User: The target is a PqqD family protein from bacteria.

Target sequence: MSSPSTPAGRPSAPGKRYVARSKQVAARRLGDEVMIMVGSEATVYTLNEVAAAIWEEADGVTPLDEIVQQRICREFDVAPAAALEDALALVEELAGHGVLIVSDTPIAQNNPPAAPEKEPG

Starting binder: PEYFIIIPYNIKELFKDYLNDDELVEAFIEYFEENGKEVDREELKEVVEDFKEYFKEYFLFFQ

This is the structural model for those sequences.
Amino acid sequence: MSSPSTPAGRPSAPGKRYVARSKQVAARRLGDEVMIMVGSEATVYTLNEVAAAIWEEADGVTPLDEIVQQRICREFDVAPAAALEDALALVEELAGHGVLIVSDTPIAQNNPPAAPEKEPG
Amino acid sequence: PEYFIIIPYNIKELFKDYLNDDELVEAFIEYFEENGKEVDREELKEVVEDFKEYFKEYFLFFQ
Repeated sequence: MSSPSTPAGRPSAPGKRYVARSKQVAARRLGDEVMIMVGSEATVYTLNEVAAAIWEEADGVTPLDEIVQQRICREFDVAPAAALEDALALVEELAGHGVLIVSDTPIAQNNPPAAPEKEPG
Repeated sequence: PEYFIIIPYNIKELFKDYLNDDELVEAFIEYFEENGKEVDREELKEVVEDFKEYFKEYFLFFQ
């Protein structure tokens, strides 16, 4: 437990973050990459092969650290913890654009926005 | 992060001049070919066609 002392936050498990694809965007695989259209921003994002793997594995129930080990650490000589931190930064950025949903708990298929618990606060 | 590459392409200006779906699709393809990574044109065309219903909702917002 790298951060058990946070009184306001309670980490469910280190590296146990879950990511789901937003239903508010359109996406299509293009070769080894993925194109994602975010209409509210009038922007298309292209994700290279490695970033696209995160998108494609984002089913809401596979822990992000597992996705990273399967898709990133196999191809790149990078420590799993470092790759996970990079992936967390990636998914937080995409979540900020409405592309992904990030949660400390698994995301139900019927309830994609399980992550924004601080919205009503 | 160098192995995670995300490139944004703002397409707002593509919508300002186009009167029909076919012109929008071709403009999108040309924009991407000139500013994006190398992609197969036929695959890109299929992607843009799949986005067409999404474009219609978005396009009405900008009209």

Every structure and every verdict on binding here is a prediction from a computed model of the interface, not a measurement.

The first design changes the binder's Tyr54 to Phe and Phe55 to Glu. Tyr54 hydrogen-bonds to the backbone of target Gln24 and Gly39, and both helix residues touch target Met37. What happens?

Model: Predicted affinity falls. Phe54 keeps the packing but lacks the hydroxyl for those hydrogen bonds, and Glu55 puts a charge against the nonpolar Met37. Either could be responsible. The starting design remains the running best.

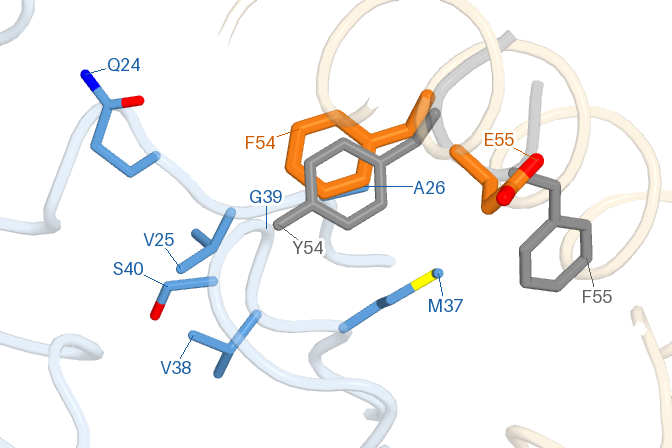
Tyr54 to Phe and Phe55 to Glu near target Gln24, Met37 and Gly39, with old side chains gray, new ones orange and target residues blue. Only one of the repeated predictions is pictured each time, with dashes for its possible hydrogen bonds; some don't hold up in repeat predictions, and the text doesn't count them.

User: What about pairing Phe55 to Glu with Tyr3 to Leu? Tyr3, in a binder loop, touches target Phe76 and hydrogen-bonds to Asp86.

Model: This design comes out behind in the prediction. Leu3 rests against target Val50, Val78 and Ala83, giving up the Asp86 bond. Glu55 still touches Met37, and its share of the loss cannot be separated.

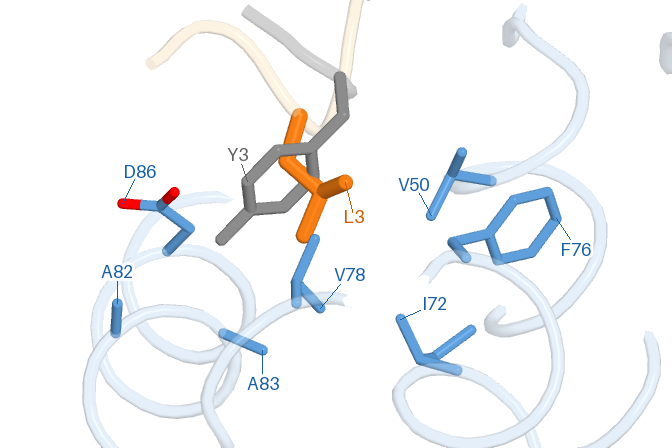
Tyr3 to Leu near target Val50, Phe76, Val78, Ala83 and Asp86.

User: Val47, in the binder's third helix, lies against target Arg28 and Met35. How does Val47 to Thr fare?

Model: Predicted binding is weaker. Thr47 retains Arg28 but loses Met35. The two side chains are similar in shape, so a hydroxyl probably suits this spot less well than a methyl.

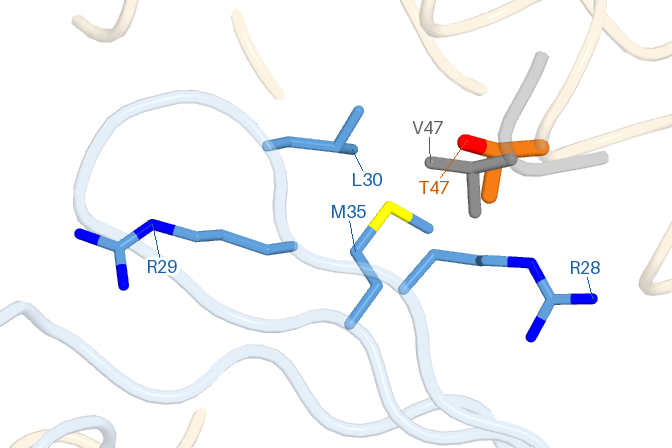
Val47 to Thr beside target Arg28, Leu30 and Met35.

User: And Ile11 to Leu, in the first helix? Ile11 touches target Met37, Ala42 and Val44, with a backbone hydrogen bond to Ala42.

Model: Predicted affinity decreases. Leu11 keeps all those contacts, so they don't explain the result.

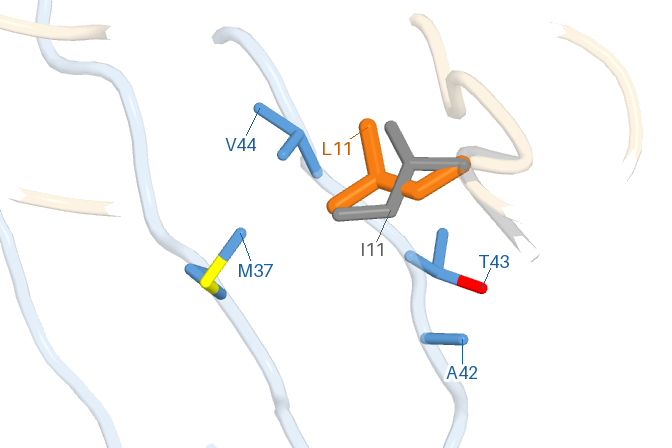
Ile11 to Leu with target Met37, Ala42 and Val44.

User: Suppose Tyr54 to Ile comes with Phe55 to Val. Both touch target Met37, and Tyr54 spans the stretch from Gln24 to Ala26 as well as Gly39.

Model: The pair comes out behind in the prediction. Both new residues reach only Met37. Losing the tyrosine's broad packing and hydrogen bonds is a plausible cause, though Val55 may contribute.

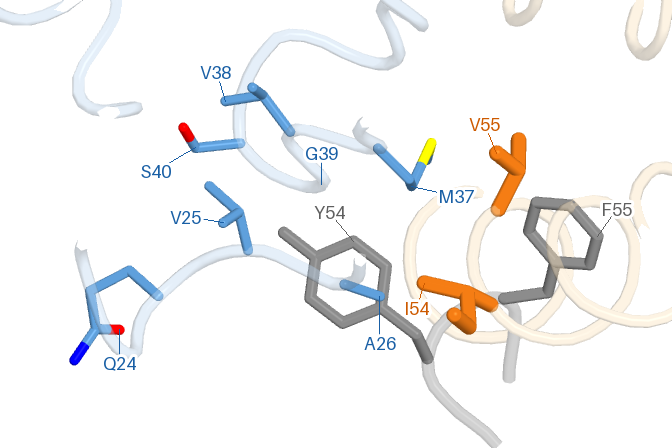
Tyr54 to Ile and Phe55 to Val near target Gln24, Ala26, Met37 and Gly39.

User: The binder's loop residue Lys37 forms a salt bridge with target Glu33. What does Lys37 to Tyr do?

Model: Predicted affinity falls. The placement of Tyr37 is uncertain, but a neutral side chain cannot make the salt bridge, which may account for the drop.

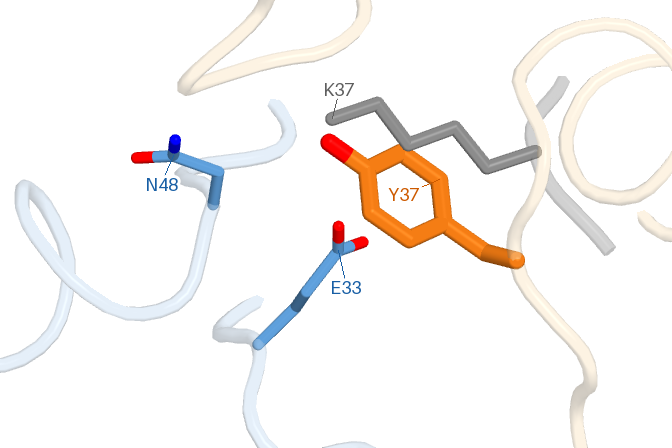
Lys37 to Tyr near target Glu33 and Asn48, with the variant overlaid on the earlier pose.

User: How about Asn10 to Phe? This binder loop residue only grazes target Glu41, Ala42 and Thr43.

Model: Predicted binding weakens. Phe10 just brushes Thr43, while the binder loses the hydrogen bond from Tyr3 to target Asp86 and the backbone pairing of Ile5 with target Asn48. The ring may unsettle the nearby strand while adding little itself.

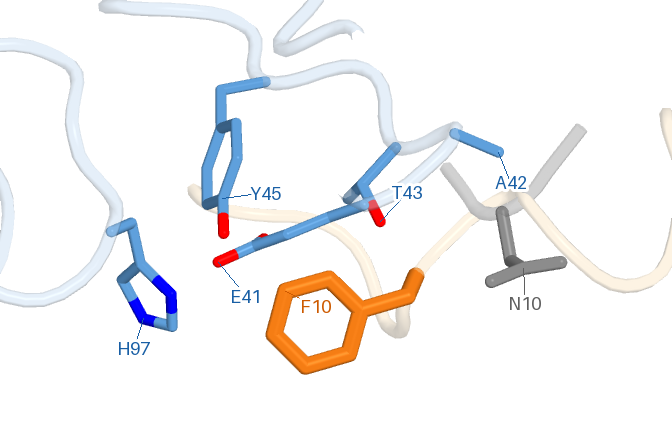
Asn10 to Phe near target Glu41, Ala42 and Thr43.

User: Next is Phe4 to Tyr, on the binder's strand. Phe4 sits in a largely nonpolar patch that includes target Val50, Ala51, Ile54, Ile72 and Leu90.

Model: Predicted affinity rises, and this becomes the running best. The pose shifts, with binder Tyr3 replacing Ile5 as the backbone partner of target Asn48. Tyr4 now nestles among target Tyr45, Leu47, Leu90 and Leu94, and hydrogen-bonds to Glu93 and His97. The hydroxyl probably favors this site, which offers polar partners as well as packing for the ring.

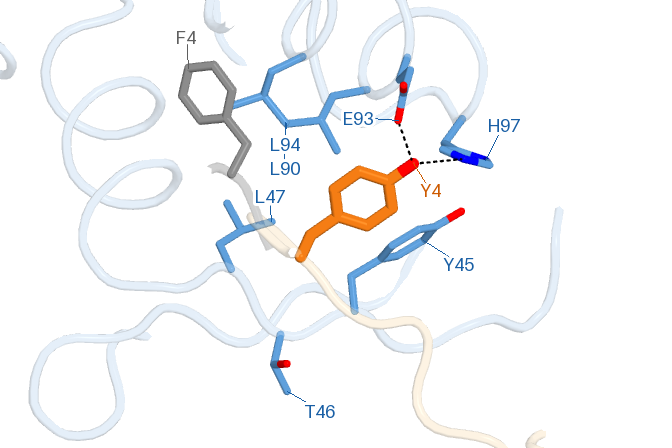
Phe4 to Tyr among target Tyr45, Leu90, Glu93, Leu94 and His97, with the old binder overlaid on the new pose.

User: With Tyr4 carried forward, what about Lys12 to Leu? Lys12, in the first helix, touches target Ala42.

Model: Predicted affinity falls sharply. Leu12 adds contacts with target Thr43 and Val44, but binder Ile11 loses Ala42 and Thr43, and Tyr4 loses its bond to His97. The leucine may gain its contacts by displacing its neighbor.

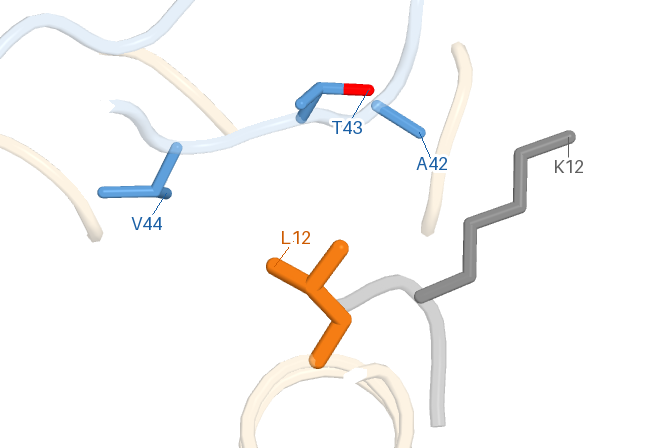
Lys12 to Leu beside target Ala42, Thr43 and Val44, with the old binder overlaid on the new pose.

User: What if the binder's Tyr4, with its packing and its bonds to target Glu93 and His97, changes to His?

Model: That comes out far behind in the prediction. The pose shifts, leaving His4 with only a backbone hydrogen bond to target Asn48, and binder Tyr3 and Ile5 lose their backbone pairing. A shorter, more polar ring apparently cannot hold the strand in the same place.

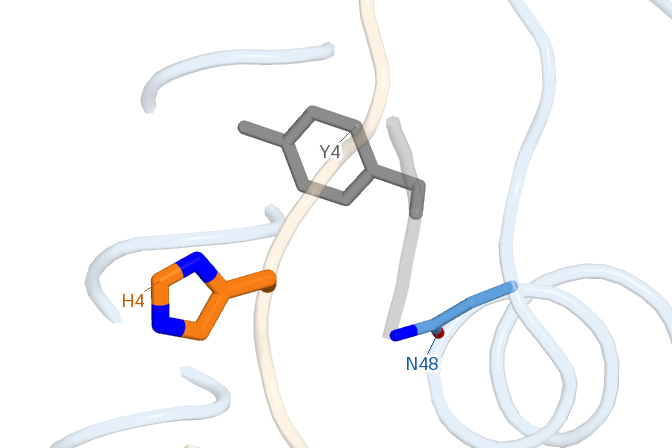
Tyr4 to His near target Asn48, with the old binder overlaid on the new pose.

User: Phe51, in the third helix, lies against target Ala26, Met35, Ile36, Met37 and Val44. How does Phe51 to Tyr do?

Model: Predicted binding is much weaker. Tyr51 cannot be placed reliably, so the reason is tentative: these nonpolar side chains may offer a hydroxyl neither room nor a partner.

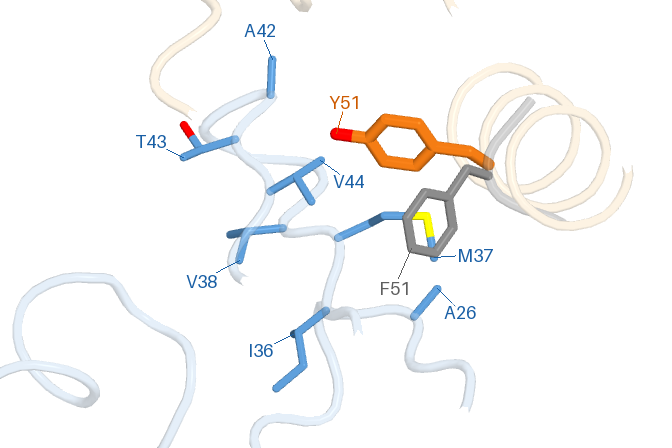
Phe51 to Tyr near target Ala26, Ile36, Met37 and Val44.

User: Consider Glu57 to Ile, in the same helix. Glu57 makes no consistent contact with the target.

Model: Predicted affinity increases, making this the running best. Ile57 makes no consistent contact either, so the interface offers no direct explanation. The effect might come through the binder's own helix or its charge.

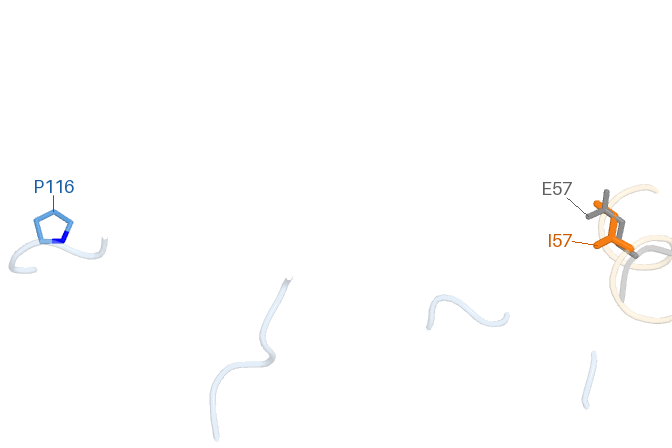
Glu57 to Ile, shown with target Pro116.

User: Keeping Tyr4 and Ile57, what follows from Lys12 to Met plus Glu46 to Gln? Lys12 touches target Ala42, and Glu46 forms a salt bridge with target Arg28.

Model: There is a large decrease in predicted affinity. Met12 reaches Ala42 and Val44, while binder Ile11 again loses Ala42. Neutral Gln46 no longer holds Arg28. Both the disturbed packing and the missing salt bridge could matter.

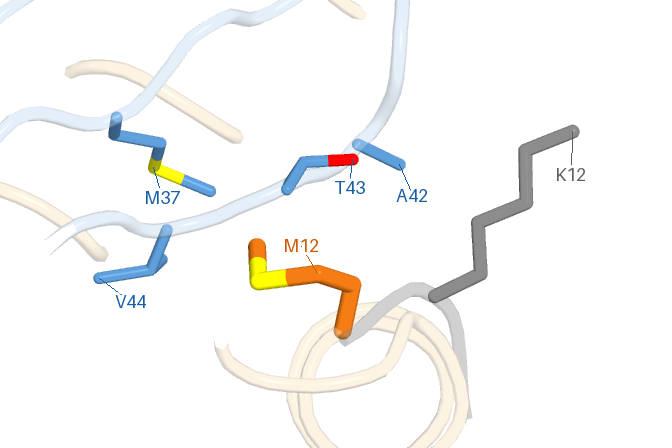
Lys12 to Met near target Met37, Ala42 and Val44.

User: And Val47 to Ile? In the running best, Val47 touches target Arg28, Leu30 and Met35.

Model: Predicted affinity drops steeply. Ile47 touches the same residues, but binder Glu46 packs less against Arg28, and Tyr58 loses its hydrogen bond to the backbone of target Ser40. The extra carbon may nudge the helix out of place. Taken with the threonine result, this suggests a site that wants something both small and nonpolar.

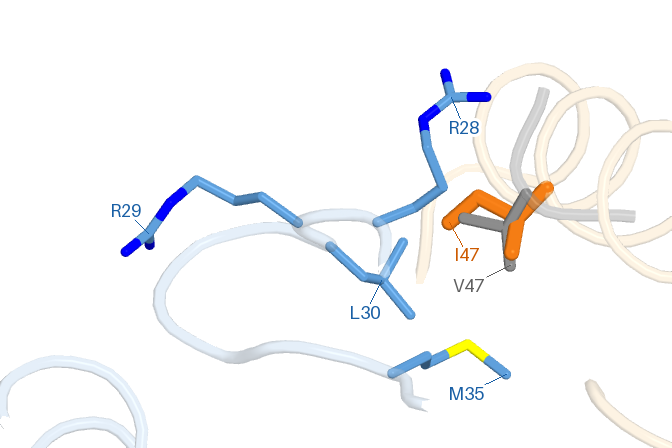
Val47 to Ile beside target Arg28, Leu30 and Met35.

User: What about Lys12 to Trp, at the binder's contact with target Ala42?

Model: Predicted binding is far weaker. Trp12 still touches Ala42, but binder Ile6 and Ile11 both lose target Thr43. Every hydrophobic replacement so far has cost Ile11 a contact, which suggests that lysine lets its neighbor sit better.

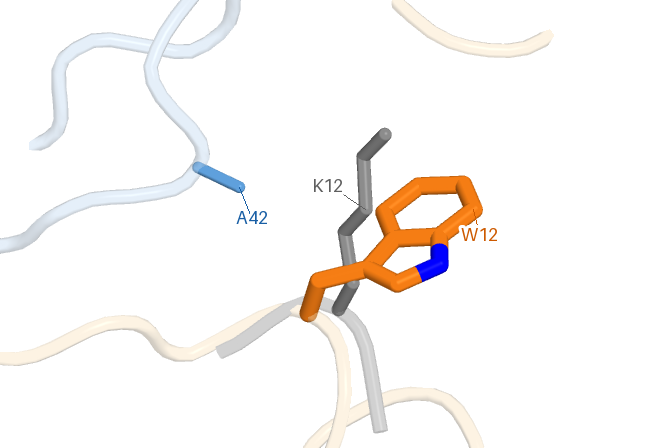
Lys12 to Trp beside target Ala42.

User: The binder's Phe55 now only skims target Met37. How does Phe55 to Leu fare alone?

Model: It comes out behind in the prediction, even though Leu55 makes firmer contact with Met37. The contacts don't account for that; the ring may help support the binder's own fold.

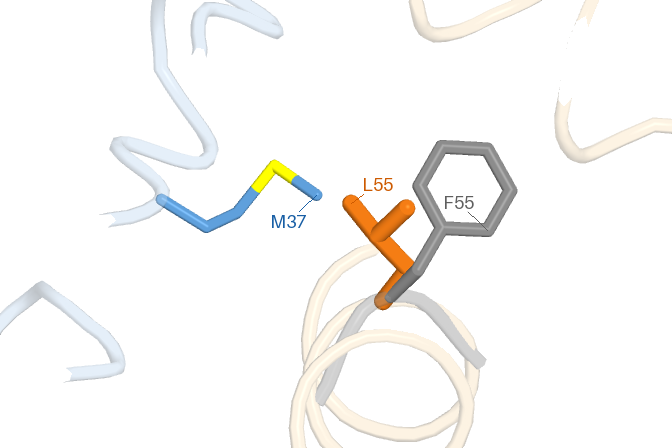
Phe55 to Leu beside target Met37.

User: Take Ile7 to Val together with Glu46 to Gln. Ile7, just past the binder's strand, touches target Val44 and Thr46 and pairs with the Val44 backbone. Glu46 has its salt bridge to Arg28.

Model: Predicted affinity falls a long way. The shorter Val7 hardly reaches either residue and loses the backbone bond, while Gln46 again lets go of Arg28. Both designs with Gln46 fare badly, which points to the salt bridge, but neither isolates it.

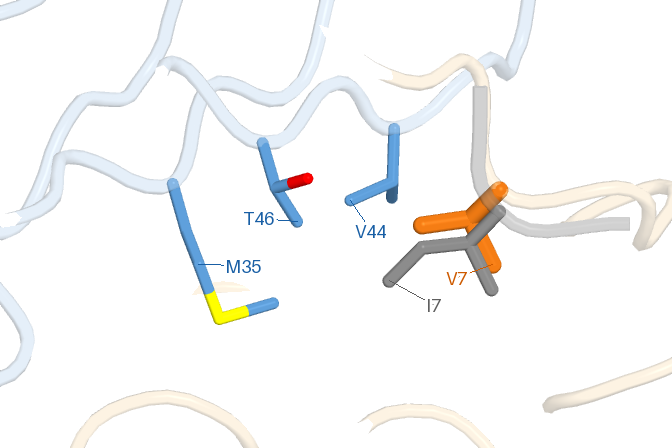
Ile7 to Val near target Met35, Val44 and Thr46.

User: What about Ile6 to Val with Phe51 to Tyr? Ile6 rests on target Thr43 and Tyr45, and Phe51 on the patch around Met35 and Met37.

Model: This design lands far behind in the prediction, and neither new side chain has a dependable position. Tyr51 alone already causes a large predicted loss, so little can be inferred about Val6.

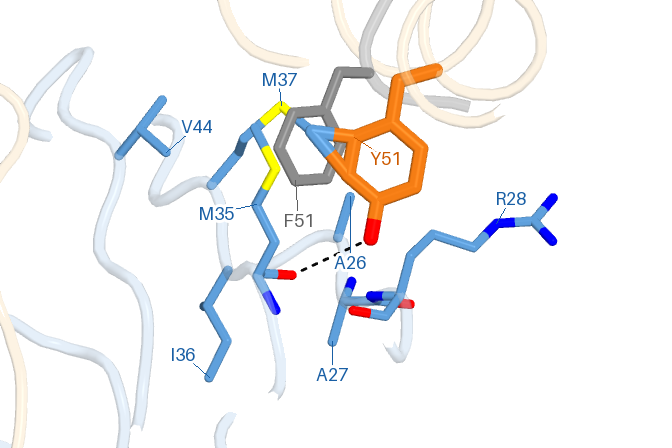
Phe51 to Tyr near target Ala26, Met35, Met37 and Val44.

User: How do Ile5 to Leu and Ile6 to Lys do together? On the binder's strand, Ile5 pairs with the backbone of target Thr46, and Ile6 touches Thr43 and Tyr45.

Model: Predicted binding is stronger, and this becomes the running best. Leu5 keeps the backbone pairing, and Lys6 touches the same residues, probably through the nonpolar part of its side chain. The unchanged contacts don't explain the gain, and neither mutation can be credited alone.

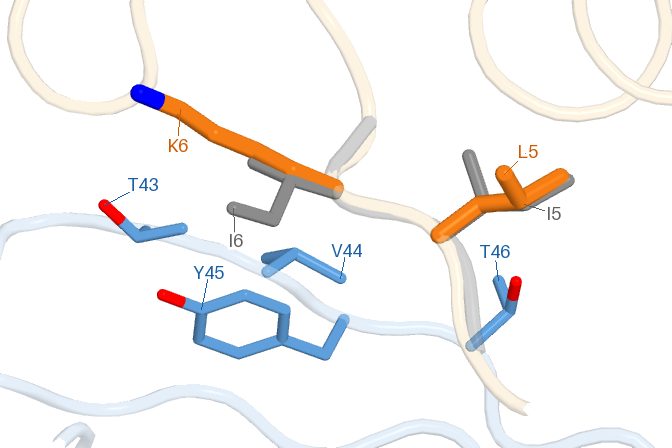
Ile5 to Leu and Ile6 to Lys along target Thr43, Val44, Tyr45 and Thr46.

User: Which design is best overall?

Model: That one, which carries Phe4 to Tyr, Ile5 to Leu, Ile6 to Lys and Glu57 to Ile. Its predicted affinity is far higher than the starting design's, and its interface is modeled with confidence.

Final binder: PEYYLKIPYNIKELFKDYLNDDELVEAFIEYFEENGKEVDREELKEVVEDFKEYFKIYFLFFQ

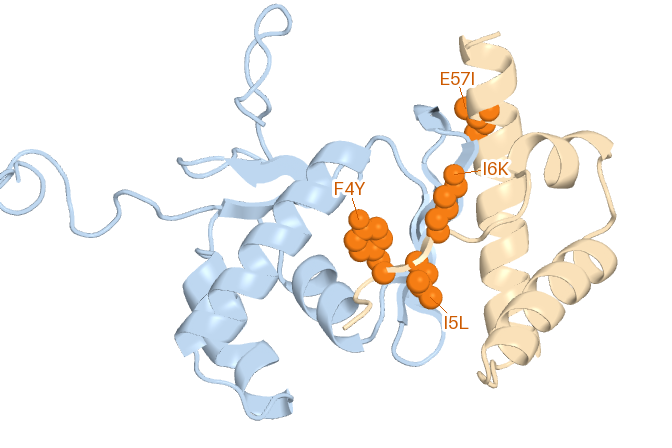
The whole final complex, with the target pale blue, the binder pale orange and side chains that differ from the start as orange spheres.

User: What does this target want from a binder?

Model: The predictions favor a strand and a helix working together. Binder positions 3, 5 and 7 pair their backbones with target Asn48, Thr46 and Val44. Tyrosine suits position 3, where it bonds to target Asp86, and especially position 4, where it combines packing with bonds to target Glu93 and His97. Leu5 and Lys6 are favored as a pair, followed by Ile7, Ile11 and Lys12.

On the third helix, the predictions favor a small nonpolar Val47 and an aromatic Phe51 against the target's Met35 and its neighbors, with Tyr54 reaching the backbone of target Gln24 and Gly39. Phe55 and Ile57 are preferred for less clear reasons. Complementary charges appear worth keeping: binder Glu46 and Asp50 against target Arg28, and binder Lys37 against target Glu33.

The mutations to avoid, by these predictions, include histidine at 4, phenylalanine at 10, hydrophobic replacements at 12, a larger or more polar side chain at 47, and an added hydroxyl at 51. A hydroxyl seems to help where the target offers it a partner, and extra nonpolar contact seems to help little if it disturbs the residues next door.